# Fitting a nanobody to a DUF2853 family protein

The surface this nanobody covers is mostly helical, with hydrophobic side chains lying among lysines, arginines and other polar groups. It belongs to the target, a DUF2853 family protein from Bacteroidota, shown here as a sequence that may be a single domain. All structures and binding outcomes below are computed, and none is measured.

Target sequence: MSKFDEKMSKYESDLKGLGKSAIDATLLKNIAKGLGPSIYLRDASMVSCSDNSELDRVRNNFAVKKLGVPLGDELDAAIKAVCEEYTSRNKLRVVFYYMLAQKLGKSV

Starting binder: QLQLVETGGGLVKPGGSLRLSCVVSGFTVNKYIMAWVRQAPGKELEWVSSISPRGREIYYEDSVKGRFTISTDNAKNTLYLQMSSLKPEDTAVYYCARNGGEEGSDFEWHWGQGTQVTVSS

Predicted complex (target, then binder):
Amino acid sequence: MSKFDEKMSKYESDLKGLGKSAIDATLLKNIAKGLGPSIYLRDASMVSCSDNSELDRVRNNFAVKKLGVPLGDELDAAIKAVCEEYTSRNKLRVVFYYMLAQKLGKSV
Amino acid sequence: QLQLVETGGGLVKPGGSLRLSCVVSGFTVNKYIMAWVRQAPGKELEWVSSISPRGREIYYEDSVKGRFTISTDNAKNTLYLQMSSLKPEDTAVYYCARNGGEEGSDFEWHWGQGTQVTVSS
Repeated sequence: MSKFDEKMSKYESDLKGLGKSAIDATLLKNIAKGLGPSIYLRDASMVSCSDNSELDRVRNNFAVKKLGVPLGDELDAAIKAVCEEYTSRNKLRVVFYYMLAQKLGKSV
Repeated sequence: QLQLVETGGGLVKPGGSLRLSCVVSGFTVNKYIMAWVRQAPGKELEWVSSISPRGREIYYEDSVKGRFTISTDNAKNTLYLQMSSLKPEDTAVYYCARNGGEEGSDFEWHWGQGTQVTVSS
């Protein structure tokens, strides 16, 4: 099993553990492939909801620049909702981005 | 203007060694996630190795771990891939890549032109 396949299995496992039974495998794979080798680096592969600079990165470098969503209360509410729903201590960036894209009705 | 230029590829026998260099301009190599990517004939791109800013974390694909070493030289603004114990399955075009960073998208990667590595008897 490749390193990528191991990561994909982990992402699917996290989503199933959060009660997501209808996983959009294409979206999940597109996010993982698009992030590239950063998924293999611990700091770059995780999101900390208690770190304002990390949430700024989610807002600017994913939601705005990749999904085309404007900054504002709607985006902030979606990010907060993902932080609350993704209860794992170690929040994987691919899973976080997947959940956020789903809440915003966007694809990658 | 952002540029990444790979050199050091060539023909080498199995068991041999090569050092790939990627001289970058328009940015400081140590401030970005940098990577080596390869594409073998008829295959998809494969991320070979990556290095986080200032070298704090390094990743290697399992098939190259122990044989390849990624590094940077900030004084020369250069990324390296030292390859040893080369095998025919390492034959590919090798690309230097930079993540988009704080000013870009997390999905943005900037590539060089690539350098051919051929491992053959």

Residues are numbered sequentially along each chain, with no antibody numbering scheme. Of the binder's three variable loops, CDR1 and CDR2 lie along the target's stretch from Pro37 to Asp43, while CDR3 reaches the target's Leu35, Arg57, Asn61 and their neighbours. Each mutant is made from, and compared with, the baseline, meaning the best design so far.

## CDR2 and CDR1

Suppose E57V is introduced into the binder. What happens to its binding?

Prediction: It probably weakens, so the baseline stays. Glu57 in CDR2 rests against the target's Leu41 and Arg42 and hydrogen-bonds to the target backbone at Arg42 and Asp43. A valine side chain cannot make such bonds, which may explain the loss, although this mutant cannot be placed reliably on the target.

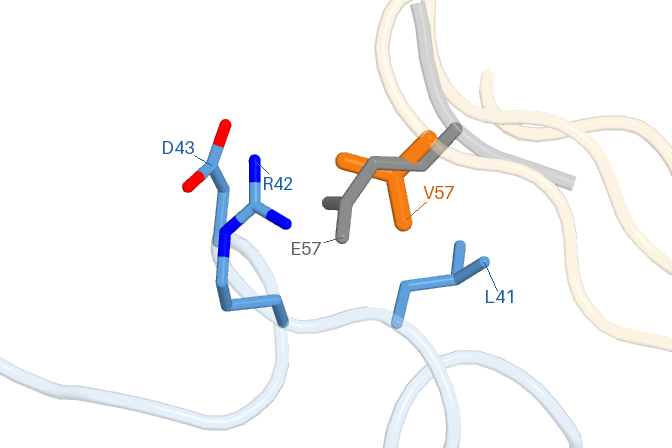
E57V beside target Leu41, Arg42 and Asp43, with the old side chain gray, the new one orange and target residues blue. Throughout, dashed lines are the polar contacts of just the one model drawn; only those that persist from model to model count as bonds in the text.

Does K31R tend to improve or spoil binding?

Prediction: It tends to improve it, and this mutant becomes the baseline. Neither lysine nor arginine at this CDR1 position touches the target consistently, so the effect is presumably indirect. In CDR3, Ser105 gains contacts with the target's Ser38, Ala44 and Arg93, while the loop gives up hydrogen bonds to the target's Asn61 and Lys65.

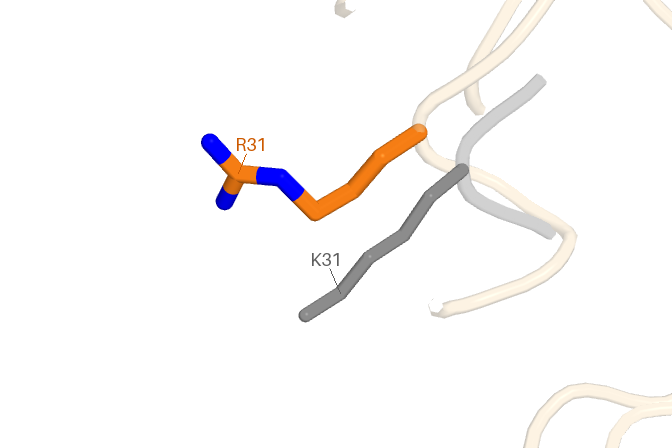
K31R, with no target residue close enough to be drawn.

## CDR3 around target Asn61, and the CDR2 contact

Is E57D+G104D neutral as far as binding goes?

Prediction: No, it is beneficial, and both changes enter the baseline. The shorter Asp57 still meets the target's Leu41 and Arg42 backbone. It loses the bond to target Asp43, but no longer holds a negative charge near that acid. In CDR3, the backbones of Asp104, Gly101 and Glu102 now bond to target Asn61, while Ser105 loses its recent contacts. Reduced repulsion, a better-seated loop or both could be responsible.

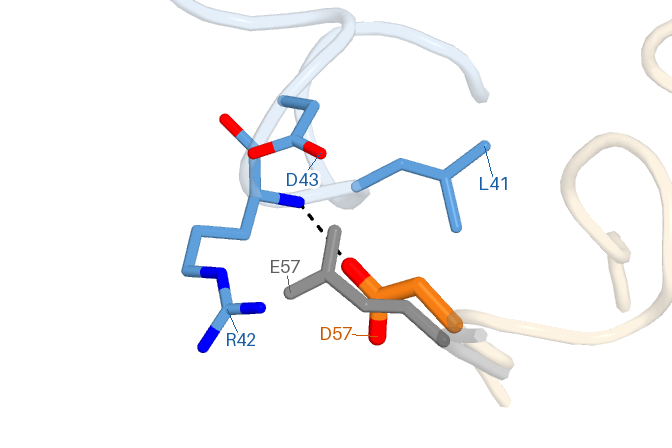
E57D beside target Leu41, Arg42 and Asp43.

Does E102P hurt or help binding?

Prediction: Neither, and the baseline keeps Glu102. This CDR3 residue bonds to the target's Asn61 and Lys65 through its backbone, and proline does the same. The glutamate side chain therefore seems to contribute little.

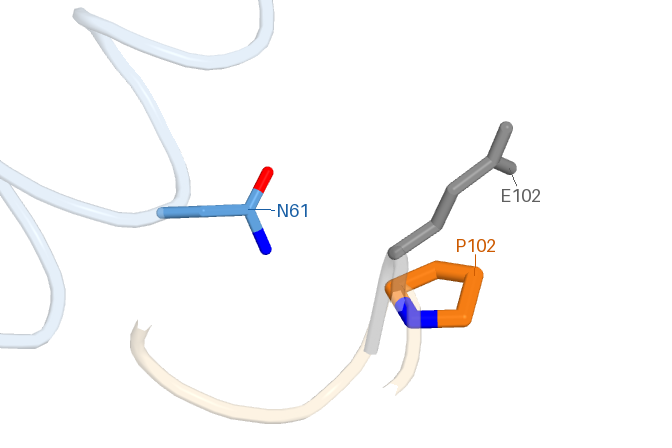
E102P beside target Asn61.

Could I33V+D104P cost the binder some of its grip?

Prediction: Yes, the grip loosens greatly, and the pair is dropped. Val33 in CDR1 touches target Leu41 just as isoleucine does. The backbone bond at binder position 104 switches from target Asn61 to Ser38, and the binder's Gly101 and Glu102 lose their bonds too. Proline restricts backbone angles and may reshape CDR3, though the valine's share is unknown.

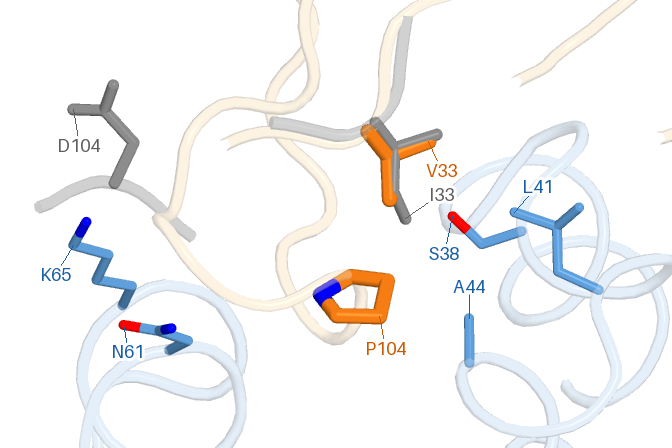
I33V+D104P among target Ser38, Leu41, Ala44, Asn61 and Lys65.

Suppose the binder carries D106Q. How does its binding respond?

Prediction: It probably weakens sharply, so Asp106 stays. This CDR3 aspartate forms a salt bridge with target Arg57 and hydrogen bonds with target Tyr97 and the Asn61 backbone. The longer, uncharged glutamine merely leans on Asn61, and the backbone bonds from binder Gly101 and Glu102 vanish. Binder Asp104 picks up the bridge to Arg57 without rescuing the mutant, which suggests that the acid's exact placement matters.

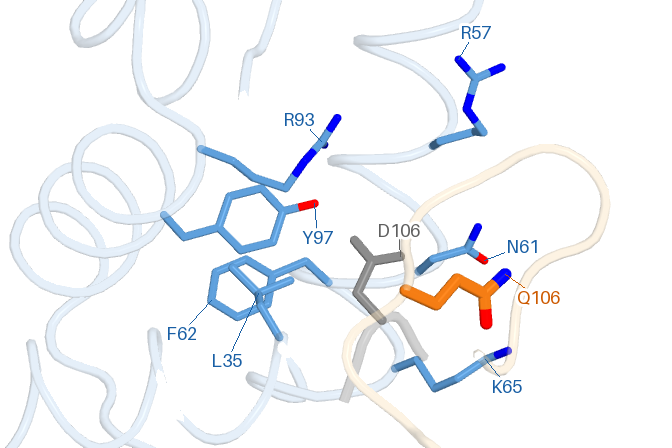
D106Q among target residues including Leu35, Arg57, Asn61 and Tyr97.

Would you expect D104N+D106F+F107Y to improve or spoil binding?

Prediction: It spoils it badly, and none of these CDR3 changes is kept. Phe106 lies against the target's Ala44, Arg57 and Arg93 but lacks aspartate's polar bonds, and Asn104 loses the bond to target Asn61. The original Phe107 nestles among the target's Ile31, Gly34, Leu35, Phe62, Lys66, Tyr97 and Val108; tyrosine loses the last two, perhaps because its hydroxyl suits this greasy site poorly. A new salt bridge from binder Glu108 to target Lys66 does not make up the difference. No single change can be blamed.

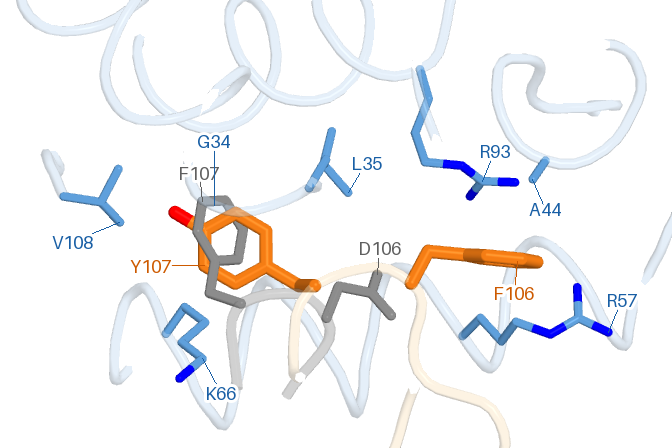
D106F+F107Y among target residues including Leu35, Arg57, Lys66 and Val108.

Is V29I+D57S+D104G a neutral combination?

Prediction: No, it is detrimental, and the baseline stands. Position 29 in CDR1 has no lasting contact either way. Binder Ser57 trades the bond to the target's Arg42 backbone for one to Asp43. Binder Gly104 loses its bond to target Asn61, and its loop neighbours lose contacts with target Lys65. Either region could account for the decline.

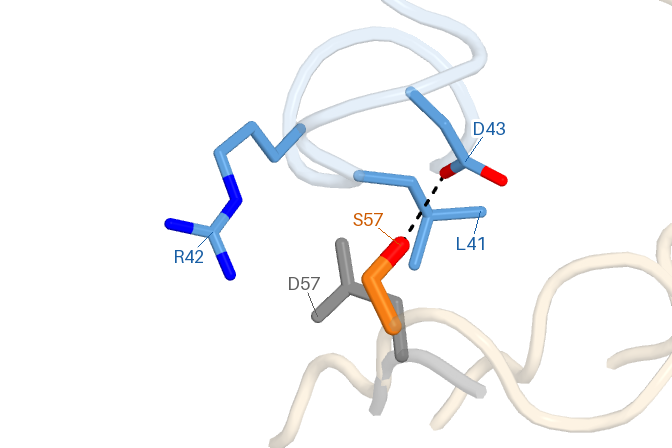
D57S beside target Leu41, Arg42 and Asp43.

Does N99Q+E102P help the binder or hurt it?

Prediction: Neither, so the pair is not adopted. In CDR3, Asn99 has no stable partner, and the longer glutamine only grazes the target's Ser38 and Arg57. Pro102 keeps the backbone bond to target Asn61 but not to Lys65, and binder Gly101 loses its own bond to Asn61. These particular bonds seem expendable here.

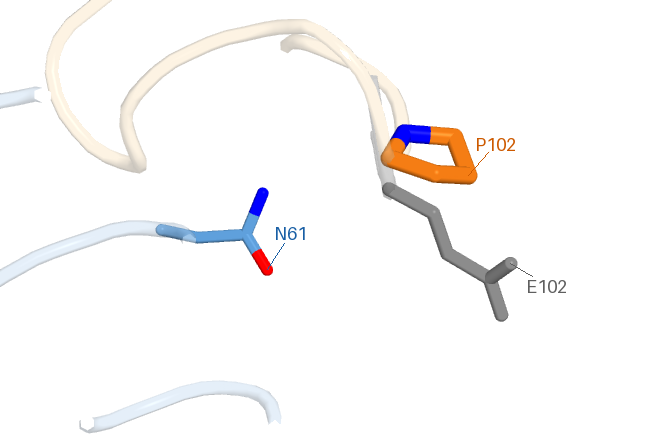
E102P next to target Asn61.

Could R54G+N99Q loosen the binder's hold?

Prediction: No, the hold stays about as before, and the baseline is unchanged. Arg54 in CDR2 has no persistent contact to lose, and Gln99 just brushes the target's Leu35 and Ser38. Binder Arg56 gains a salt bridge with target Asp43, but binder Asp57 also comes near that like charge, so gains and losses may cancel.

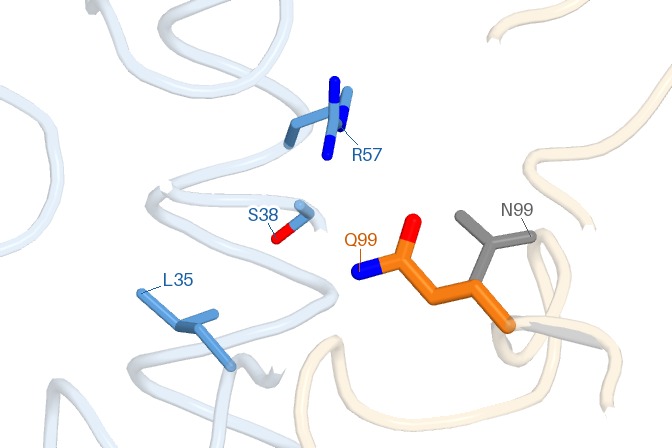
N99Q near target Leu35, Ser38 and Arg57.

## Target Pro37 to Asp43, and the surface under CDR3

Suppose D57T is made on its own. What happens to binding?

Prediction: It likely weakens, and Asp57 remains. Aspartate sits against target Leu41 and bonds to the Arg42 backbone, whereas threonine hardly reaches that stretch. Together with the valine result, this suggests that a carboxylate serves this CDR2 position better than a short, branched side chain.

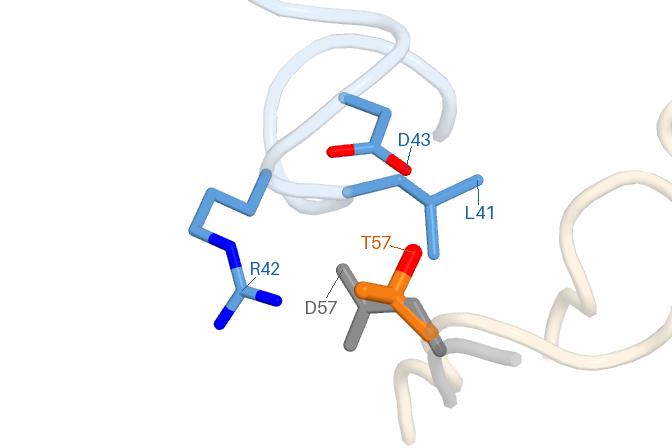
D57T beside target Leu41, Arg42 and Asp43.

Is I33W+F107V more likely to improve binding or to spoil it?

Prediction: It spoils it severely and is set aside. No dependable bound structure emerges, so only the old contacts offer clues. Valine probably underfills the hydrophobic site of binder Phe107, while tryptophan may be too bulky where binder Ile33 meets target Leu41. The two effects cannot be separated.

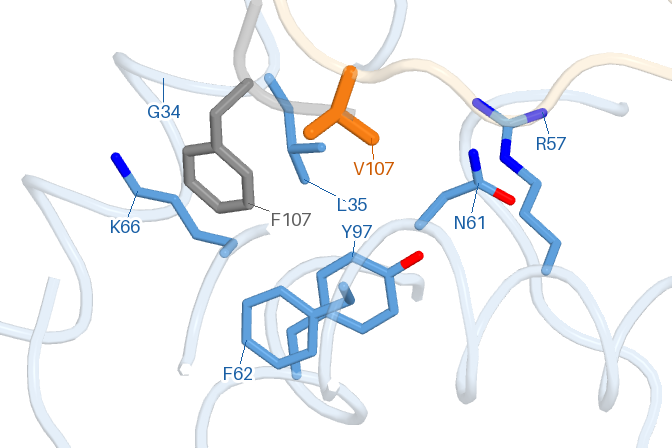
F107V laid onto the earlier design's pose, among target residues including Leu35, Phe62, Lys66 and Tyr97.

Is A35V a neutral change for binding?

Prediction: No, it is strongly detrimental, and Ala35 stays. This CDR1 alanine only skims target Pro37. Valine makes fuller contact, while framework Asp62 stops resting against target Lys3. These contacts hardly explain so large an effect, though the branched side chain may crowd a tight space.

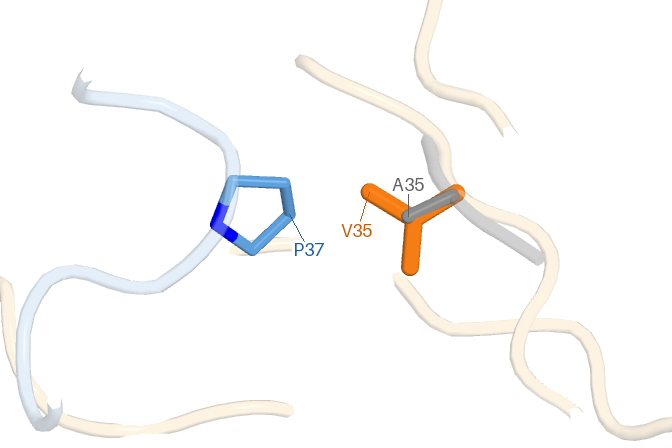
A35V beside target Pro37.

Does D57E+E102G+D104G hurt or help?

Prediction: It hurts a great deal, so the baseline holds. Binder Glu57 adds contacts, including a salt bridge with target Arg42, but brings its charge back near target Asp43. Both new glycines in CDR3 lose the backbone bonds to target Asn61. Repulsion and a floppier loop are both plausible causes.

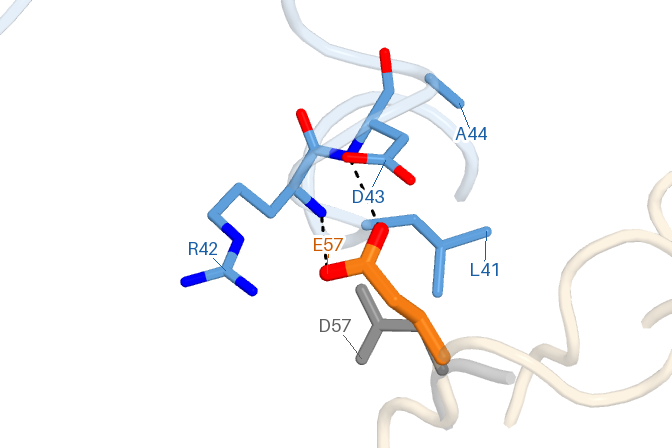
D57E beside target Leu41, Arg42, Asp43 and Ala44.

Could S105D cost the binder any grip?

Prediction: Yes, the grip loosens considerably, and Ser105 is retained. Serine and aspartate at this CDR3 position both lie against the target's Lys65 and Lys66. An acid looks attractive beside lysines, yet no salt bridge appears, and the contacts leave the loss unexplained.

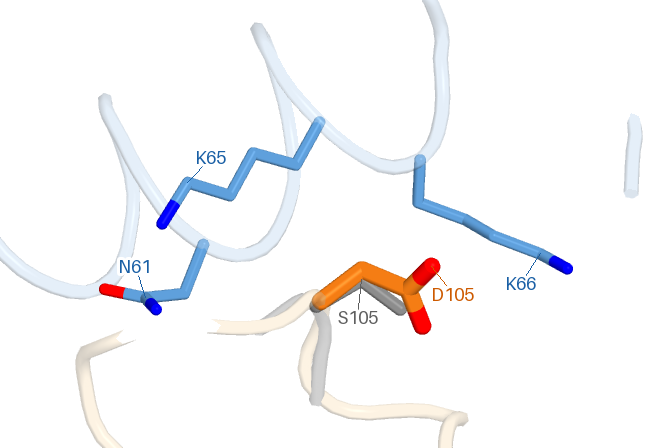
S105D beside target Asn61, Lys65 and Lys66.

Suppose I33L+A35S+D57N is introduced. How does binding fare?

Prediction: It probably weakens, and the baseline stays. In CDR1, Leu33 still touches target Leu41 and Ser35 meets target Pro37. In CDR2, Asn57 loses both target Leu41 and the Arg42 backbone bond. Binder Trp47 and Ser50 change partners, suggesting a shifted pose that any of the changes could cause.

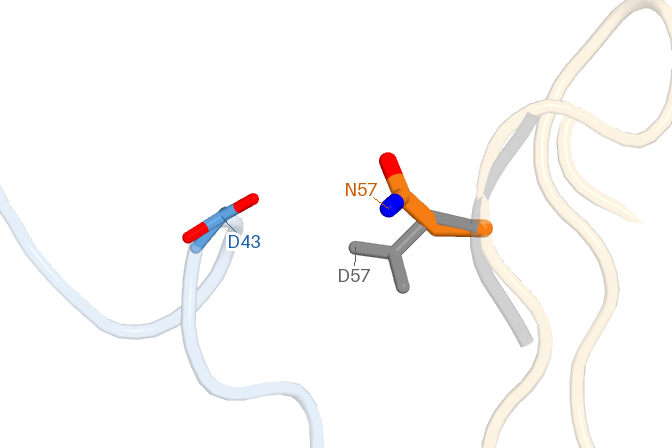
D57N near target Asp43, with the old binder laid onto the new pose.

## The base of CDR3 and the neighbouring loops

Does Y32A+I58T+N99Q tend to improve binding or spoil it?

Prediction: It tends to improve it, and all three changes join the baseline. Binder Gln99 now hydrogen-bonds to target Arg57. Position 32 in CDR1 has no regular contact before or after, and position 58 in CDR2 still only grazes target Leu41. Binder Ile33 shifts from target Leu41 to Ser38, and binder Ser50 and Tyr59 gain contacts with target Pro37. Because the earlier mutants containing N99Q are neutral, any benefit from glutamine may depend on its companions.

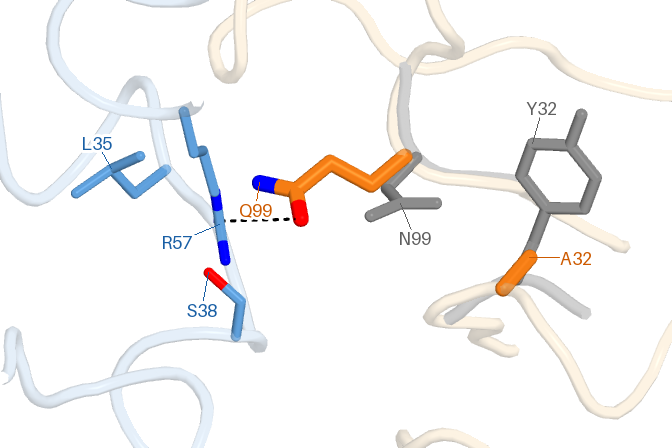
Y32A+N99Q with target Leu35, Ser38 and Arg57.

Is D57E+Q99N+D104G neutral for binding?

Prediction: No, it is highly detrimental and is not kept. Binder Asn99 loses the bond to target Arg57. Binder Glu57 bonds more widely to the target backbone but again approaches the negative charge of Asp43. Binder Gly104 keeps its bond to target Asn61 this time, though it may leave the loop more flexible. Any of these reversions could contribute.

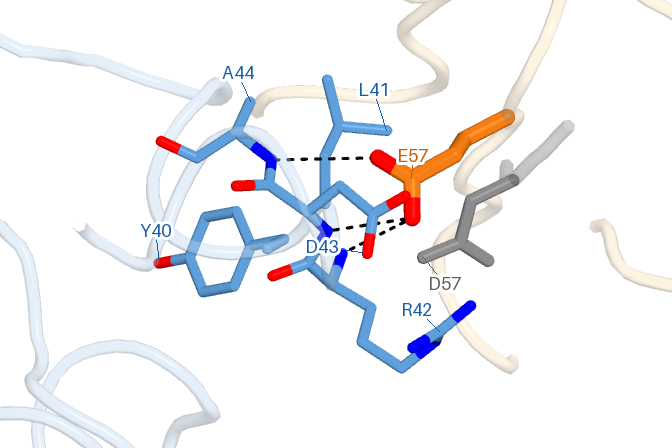
D57E beside target Tyr40, Leu41, Arg42, Asp43 and Ala44.

## The whole interface

The best design carries K31R+Y32A+E57D+I58T+N99Q+G104D. It is predicted to bind far better than the starting binder, and its interface is modelled with confidence.

Final binder: QLQLVETGGGLVKPGGSLRLSCVVSGFTVNRAIMAWVRQAPGKELEWVSSISPRGRDTYYEDSVKGRFTISTDNAKNTLYLQMSSLKPEDTAVYYCARQGGEEDSDFEWHWGQGTQVTVSS

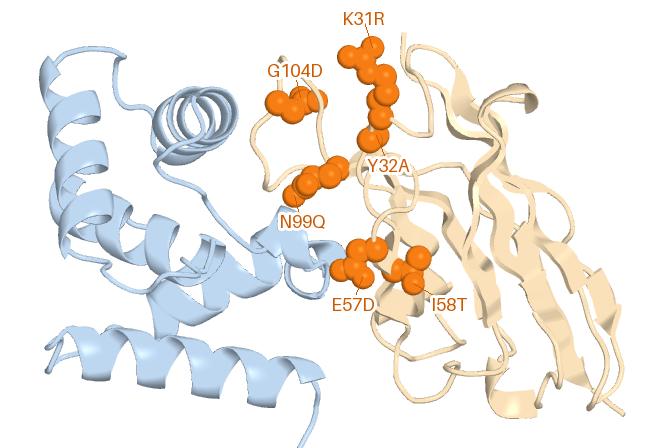
The whole final complex, with the target pale blue, the binder pale orange and side chains that differ from the start as orange spheres.

The predictions favor a CDR3 that pairs a short acid with an aromatic ring: Asp106 for the target's Arg57 and Tyr97, and Phe107 for the hydrophobic site around the target's Ile31, Leu35 and Phe62. The case for Asp106 is more direct, since Phe107 is only changed in combinations. Around them, the favored loop has Ser105, an Asp104 whose backbone meets target Asn61, and a Gln99 long enough to reach target Arg57, the last two also supported only in combinations.

Along the target's Pro37 to Asp43 stretch, the predictions favor a small Ala35 in the binder, with its Trp47, Ser50, Tyr59 and Trp109 gathered around the target proline. Binder position 57 does best with an acid that reaches the target's Arg42 backbone, preferably aspartate when accompanied by Asp104. Binder Arg31 is favored despite making no lasting contact, and position 102 tolerates proline.

The predictions argue against valine at binder position 35, valine or threonine at 57, aspartate at 105 and removal of the acid at 106. They also disfavor the combinations that replace Phe107 or put glycine or proline at 104. On this surface, extra contacts or a nearby opposite charge are not enough to ensure better predicted binding.